# A nanobody on a putative acetyltransferase: substitutions at the interface

The surface this nanobody covers, on a putative acetyltransferase from Bacillota, is built largely from loops. It combines exposed aromatic side chains, a glycine-rich stretch with basic residues nearby, and an acidic turn.

Target sequence: MDKCRLIKPDISYEKDIISFRKEMLDANSSMDGTGPLKRMDSIVEWLEFNHRLENKNTVPANWVTTEQYIYVREIDNKIIGMIQFRHYFNDYIEKYAGHIGYSVRPDERRKGYAKRMLSDCLQICKAYGLKDVLILCIQGNEGSKRTIMANGGIYESTVYCESDDVYLERYWIHL

Starting nanobody: QVQLQESGGGLVQPGGSLRLSCAASGTKSSFYSAGWYRQAPGKERELVASINFEESLRYAESVEGRFTISRDNVKNTLYLQMNSLKPEDTAMYYCRDNLDESWGQGTQVTVSS

The two are predicted to dock like this:
Amino acid sequence: MDKCRLIKPDISYEKDIISFRKEMLDANSSMDGTGPLKRMDSIVEWLEFNHRLENKNTVPANWVTTEQYIYVREIDNKIIGMIQFRHYFNDYIEKYAGHIGYSVRPDERRKGYAKRMLSDCLQICKAYGLKDVLILCIQGNEGSKRTIMANGGIYESTVYCESDDVYLERYWIHL
Amino acid sequence: QVQLQESGGGLVQPGGSLRLSCAASGTKSSFYSAGWYRQAPGKERELVASINFEESLRYAESVEGRFTISRDNVKNTLYLQMNSLKPEDTAMYYCRDNLDESWGQGTQVTVSS
């Protein structure tokens, strides 16, 4: 398993960010942990939005301060996945999204990268000062469930999200 | 409390198009998670389309490919573009701010020849 690291995205990854998005959309995959990337007009705008999310003085009202990461394989500088760390909750995040959302590139799935990416992000959460991390998956998403469980997730409850018409399993990870 | 006002409804012939708008005002931000719902006479209110903060979109099967939800975070406005309208799309259309759990008063869409 090749070495990867979490970094904040920058413009030098523009081409691979575009490719990641295209591959996710072509696979009809969700893009959890990417914020508005799915529909953002340009990567520059996405990067500027990420910067606004990191700062209490610039984060939009009712949004929460958030750190956006890409998970990059060092041998080829390929983006393997993306992951967000949301620092605290609004009512929607508390119920339906949690501290962390993430996605793995379709051709890199089932290779253990999701588990490692989440593990590396949890170290960031711990350094930030969190004691417990809330993470959710859609009921029946066995890949996400395995990733959460492998990182010490303890089932709390299942909730129904009416607006998305999905059942979500809520897990806590103690840091 | 967020105040929501729908507009853009009206009478249109089958095959026509309408664009609904929902303006939000108040001290709280809106449309972090939001949706359009409709209620036809004698039926339960149903989800038509939703959008969340990560641009995940959901559409009712009956409108997929014909309707498009979108959001303008600067104007604090939610939209529903409705194309290829059918008589069965006739309903009162409501917007909802899912974070504040607020509803608009609705705008009537009538598709009739």

Residues are numbered sequentially along each chain, without an antibody numbering scheme. All structures and binding changes described here are computational predictions rather than experimental observations. Each round alters the working design, the best so far, and is compared with it.

## Round 1: S29D/E55K/N98K

Binder S29 grazes target N62, and binder N98 hydrogen-bonds to target S163. Binder E55, in CDR2, lies against target P36, K38 and R39, forming a salt bridge with R39. The three substitutions are predicted to be strongly deleterious and are discarded. No reliable pose emerges. A lysine facing two basic residues is a plausible cause, but the other changes may contribute.

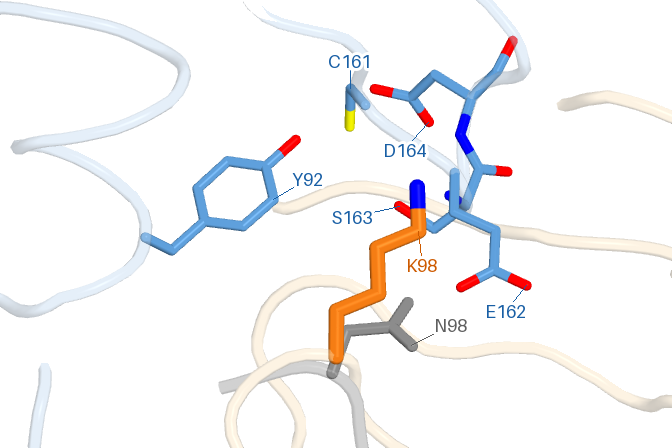
N98K near target Y92 and C161 to D164, with the variant laid onto the earlier pose (old side chain gray, new orange, target residues blue). Each close-up shows one of several predicted models, with close polar atoms joined by dashes; the discussion ignores those that don't recur across predictions.

## Round 2: E55P

Here only binder E55, the partner of target R39, changes. Proline is predicted to destabilize the complex severely, and the glutamate stays. The model cannot place the variant with confidence. Proline both removes the charge and restricts the backbone, and either could matter.

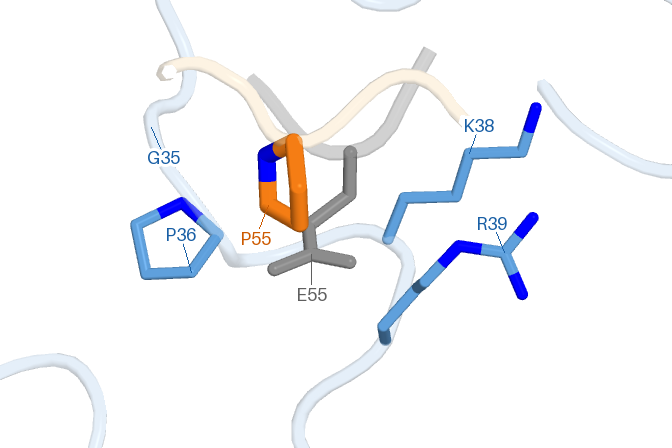
E55P with target G35, P36, K38 and R39.

## Round 3: L57F/N98D

Binder L57 rests on target R39, while binder N98, in CDR3, bonds to target S163. The pair is predicted to be deleterious and is dropped. Both interactions survive, and binder D98 also reaches target Y92, but binder F53 trades target W63 for I93 and binder E54 leaves target D32. An added carboxylate near the acidic turn may be unfavorable, though its effect is not isolated.

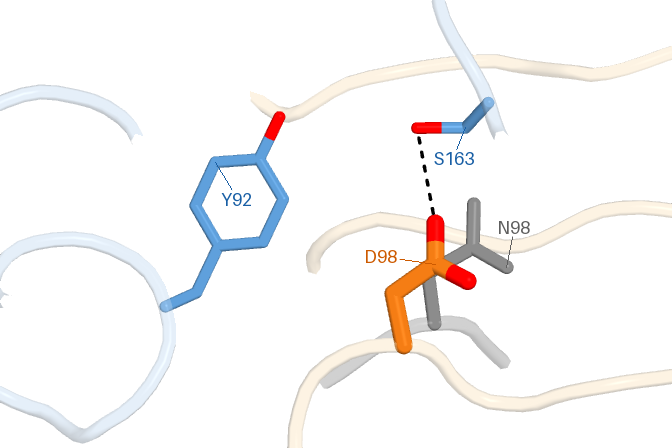
N98D with target Y92 and S163.

## Round 4: N52I/E55Y/L57Q

Binder N52 has marginal contact with target Y92 and D164, and binder E55 and L57 both meet target R39. A large destabilization is predicted, so the starting sequence remains the working design. There is no trustworthy pose to inspect. Losing the charge at 55 could again be responsible, although two neighbors change with it.

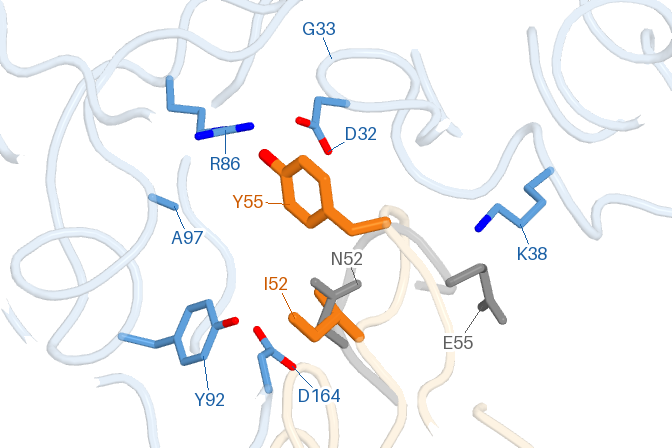
E55Y and N52I, laid onto the earlier pose, among target D32, G33, K38, R86, Y92, A97 and D164.

## Round 5: Y32F/S56Y

Binder Y32, in CDR1, sits against target W63, Y92 and I93, whereas binder S56 only brushes target K38. This combination is predicted to be beneficial and becomes the working design. Binder F32 keeps its neighbors and adds target N90. Binder Y56 reaches target S30 and hydrogen-bonds to target D32 and the M31 and D32 backbone, while binder N98 loses its bond to target S163. The gain may come from the tyrosine's reach, from removing a hydroxyl in nonpolar surroundings, or both.

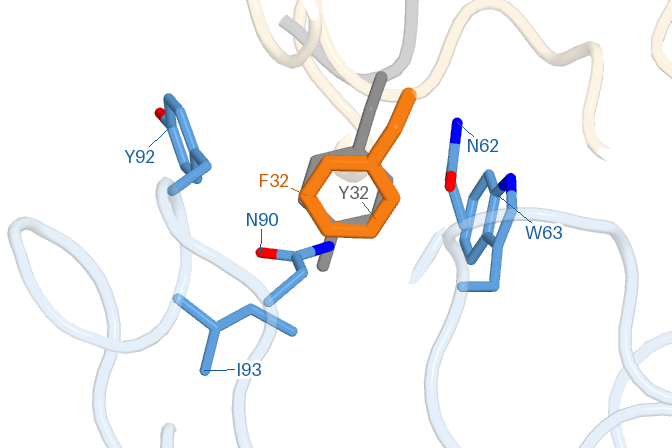
Y32F with target N62, W63, N90, Y92 and I93.

## Round 6: L57D

Binder L57 lies against target R39. Aspartate here is predicted to be neutral, and leucine is retained. Binder D57 forms a salt bridge with the arginine, but the lost packing and the cost of desolvating charges probably offset it.

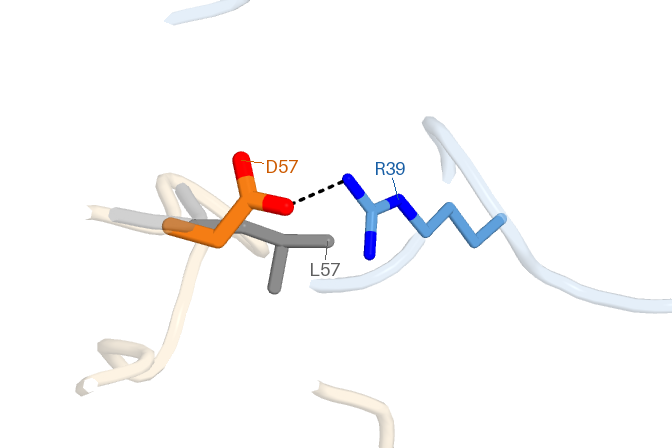
L57D with target R39.

## Round 7: S30V/R58N

Binder S30 hydrogen-bonds to the backbone of target A61. Binder R58 now bonds to the backbone of target E162 and contacts target D165. The substitutions are predicted to stabilize the complex, and both are kept. Binder V30 packs against target A61, and its backbone bonds to target N62. Binder N58 bonds to the target S163 backbone and touches D164, while binder Y56 moves from target residues 30 to 32 toward D164. A closer fit to both loops may explain the gain.

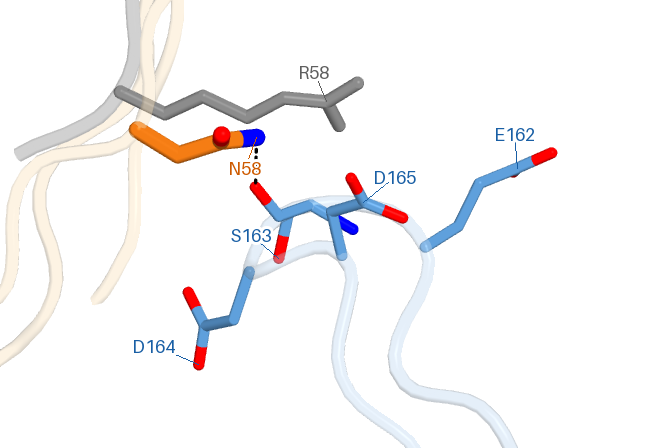
R58N with target E162, S163, D164 and D165.

## Round 8: K28D

Binder K28, in CDR1, leans on target N62. The charge reversal is predicted to be beneficial and is carried forward. Binder D28 only skims target R52, P60 and A61, but binder V30 gains contact with target P60 and a backbone hydrogen bond to target W63. An acid probably suits the vicinity of target R52 better than lysine does, and may let the loop settle.

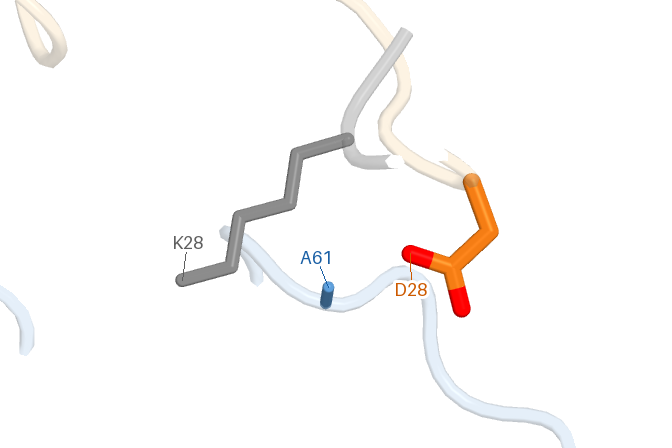
K28D beside target A61, with the old binder laid onto the new pose.

## Round 9: L57G/N98D

Binder L57 still covers target R39, and binder N98 is now at the edge of contact with target S163. The prediction is strongly deleterious, and neither change is adopted. No dependable pose is found. Glycine may loosen CDR2, and aspartate again sits near the target's acids, but the two effects cannot be separated.

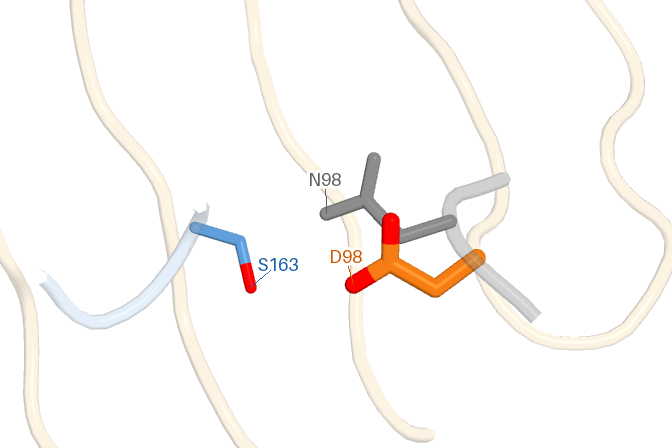
N98D near target S163, with the variant laid onto the earlier pose.

## Round 10: V30G/F53L/L99V

Binder V30 contacts target P60 and W63, with backbone bonds to N62 and W63. Binder F53 nestles among target W63, R86, Y92 and A97, and binder L99 touches target N62 and N90 to Y92. Shrinking all three is predicted to be neutral, and the working design stands. Binder G30 keeps only its bond to target W63, binder L53 keeps target W63 and R86, and binder V99 keeps target N62 and Y92. New hydrogen bonds, from binder S33 to target Y92 and the binder E55 backbone to target R39, may compensate.

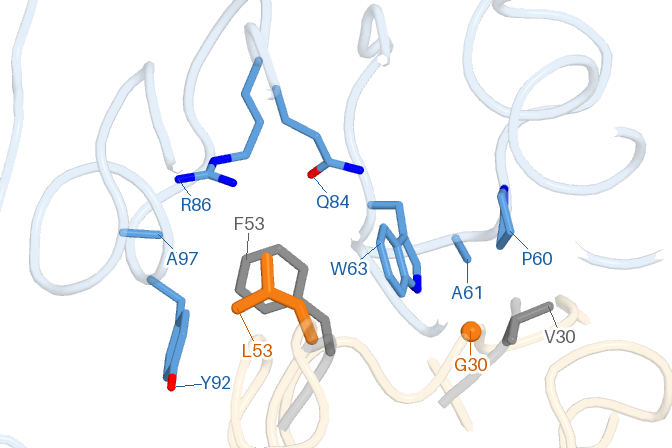
F53L and V30G with target P60, A61, W63, Q84, R86, Y92 and A97.

## Round 11: S33N/Y56G

Binder S33 adjoins target Y92, and binder Y56 lies over target D164 and V166. These changes are predicted to destabilize the complex and are set aside. Binder N33 still meets target Y92, but binder G56 has no lasting contact and binder N52 loses a hydrogen bond to target Y92. Removing the ring is a likely cost, apparently unmatched by new hydrogen bonds elsewhere.

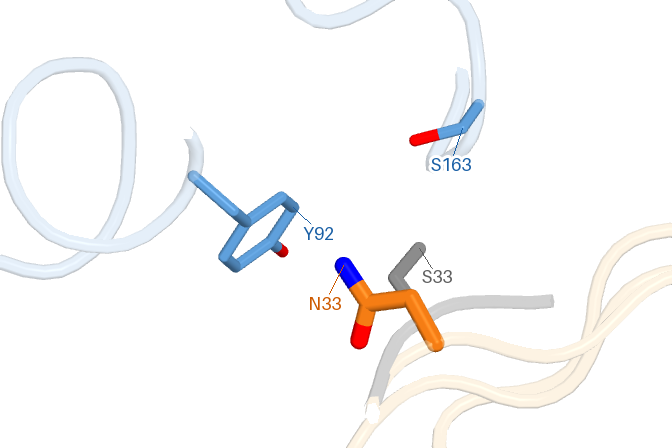
S33N with target Y92 and S163.

## Round 12: S50V/F53W

Binder S50 hydrogen-bonds to the backbone of target S163, and binder F53 occupies the site between target W63, R86, Y92 and A97. The predicted effect is deleterious, so both original residues stay. Binder V50 touches target S163 without the bond. Binder W53 gains target Q84 but loses A97, and binder Y56 swings away from target D164. The missing hydroxyl or the bulkier ring could be responsible.

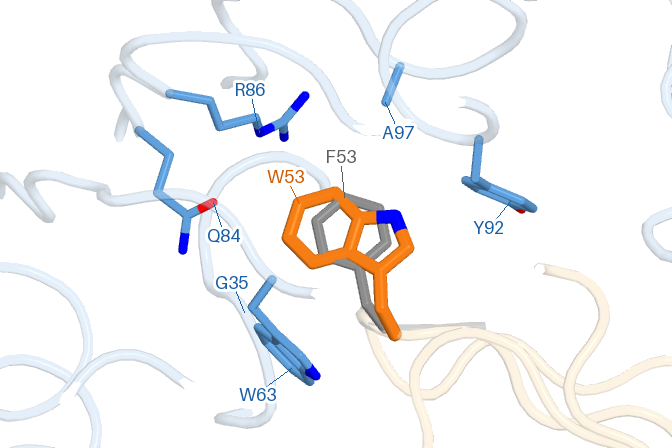
F53W with target G35, W63, Q84, R86, Y92 and A97.

## Round 13: F31L/L57V/N98L

Binder F31 barely reaches target N62 and W63, binder L57 rests on target R39, and binder N98 grazes target S163. The set is predicted to be beneficial and enters the working design. Binder L31 makes no steady contact, binder V57 withdraws somewhat from target R39, and binder L98 packs against target S163. Binder F32 shifts from target N90 and Y92 onto F49, L53 and P60. This more hydrophobic seat may underlie the gain, though no single substitution can be credited.

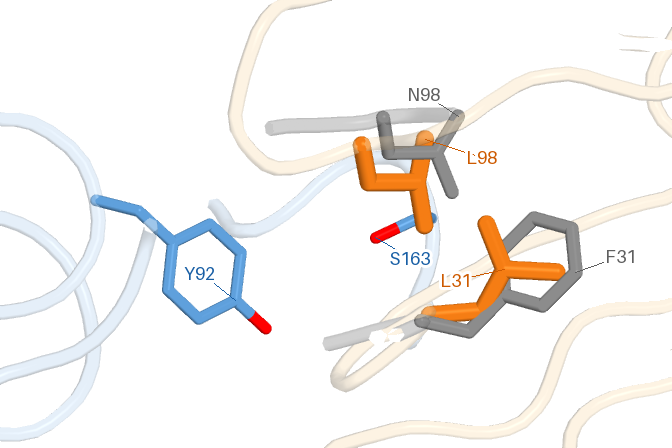
N98L and F31L with target Y92 and S163.

## Round 14: S29D/L99Y

Binder S29 contacts target N62, and binder L99 fits against target N62, W63 and Y92. The pair is predicted to destabilize the complex greatly and is rejected. Binder Y99 retains only target Y92. Binder D29 bonds to the target A61 backbone, while binder D28 loses its own bond there and a salt bridge it had acquired with target R52. Adjacent aspartates may disturb CDR1, or tyrosine may be too large for the leucine's site.

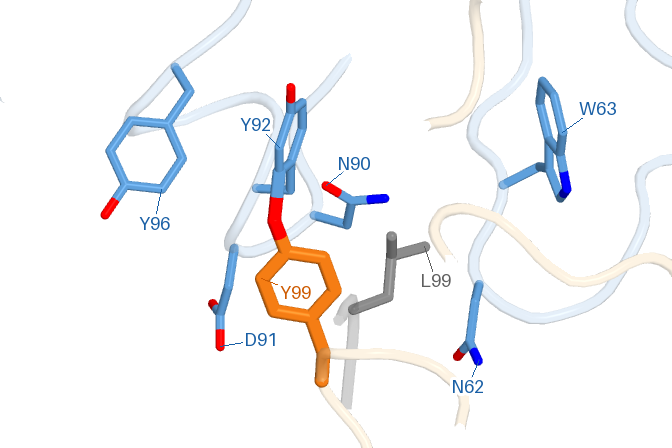
L99Y with target N62, W63, N90, D91, Y92 and Y96.

## Round 15: S29H

Binder S29 lies against target N62. Histidine is predicted to be neutral, and serine is kept. The ring touches the same residue, suggesting that extra bulk here finds no new partner.

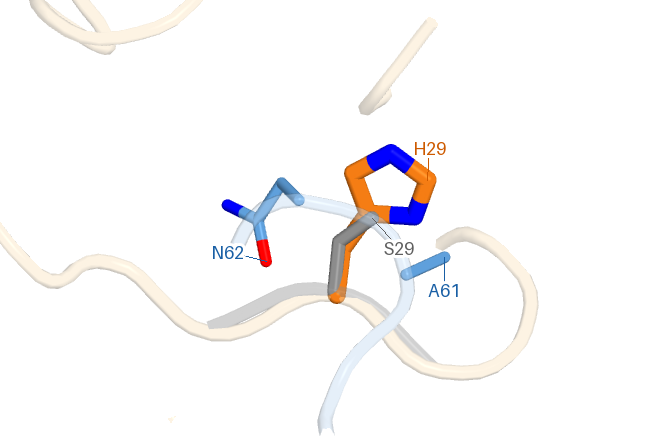
S29H with target A61 and N62.

## The resulting design

The best design is that of round 13, carrying K28D/S30V/F31L/Y32F/S56Y/L57V/R58N/N98L. It has a confidently modelled interface and is predicted to bind far better than the starting nanobody.

Final sequence: QVQLQESGGGLVQPGGSLRLSCAASGTDSVLFSAGWYRQAPGKERELVASINFEEYVNYAESVEGRFTISRDNVKNTLYLQMNSLKPEDTAMYYCRDLLDESWGQGTQVTVSS

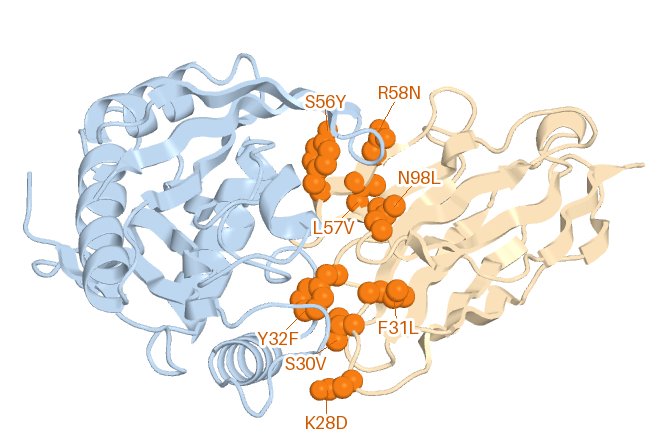
The whole final complex, with the target pale blue, the binder pale orange and side chains that differ from the start as orange spheres.

## What the target asks of a binder

The predictions favor nonpolar side chains around target W63: phenylalanine at binder 32, reaching target F49, L53 and P60, and phenylalanine at 53 and leucine at 99, both also meeting target Y92. Smaller residues at 53 and 99 are tolerated in one combination, whereas variants with larger rings there fare worse.

They also favor acids facing the target's arginines: binder D28 at R52, binder E54 at R86 and binder E55 at R39. Every variant lacking binder E55 is strongly disfavored, yet another acid at 57 adds nothing.

At the target's acidic turn, the favored binder residues are uncharged: S50 and N58 bond to the target S163 backbone, L98 packs on that serine, and Y56 covers target D164 and V166. The predictions caution against charge at binder 98, aspartate at 29, glycine at 56 or 57 and valine at 50, although each is tested only alongside other substitutions.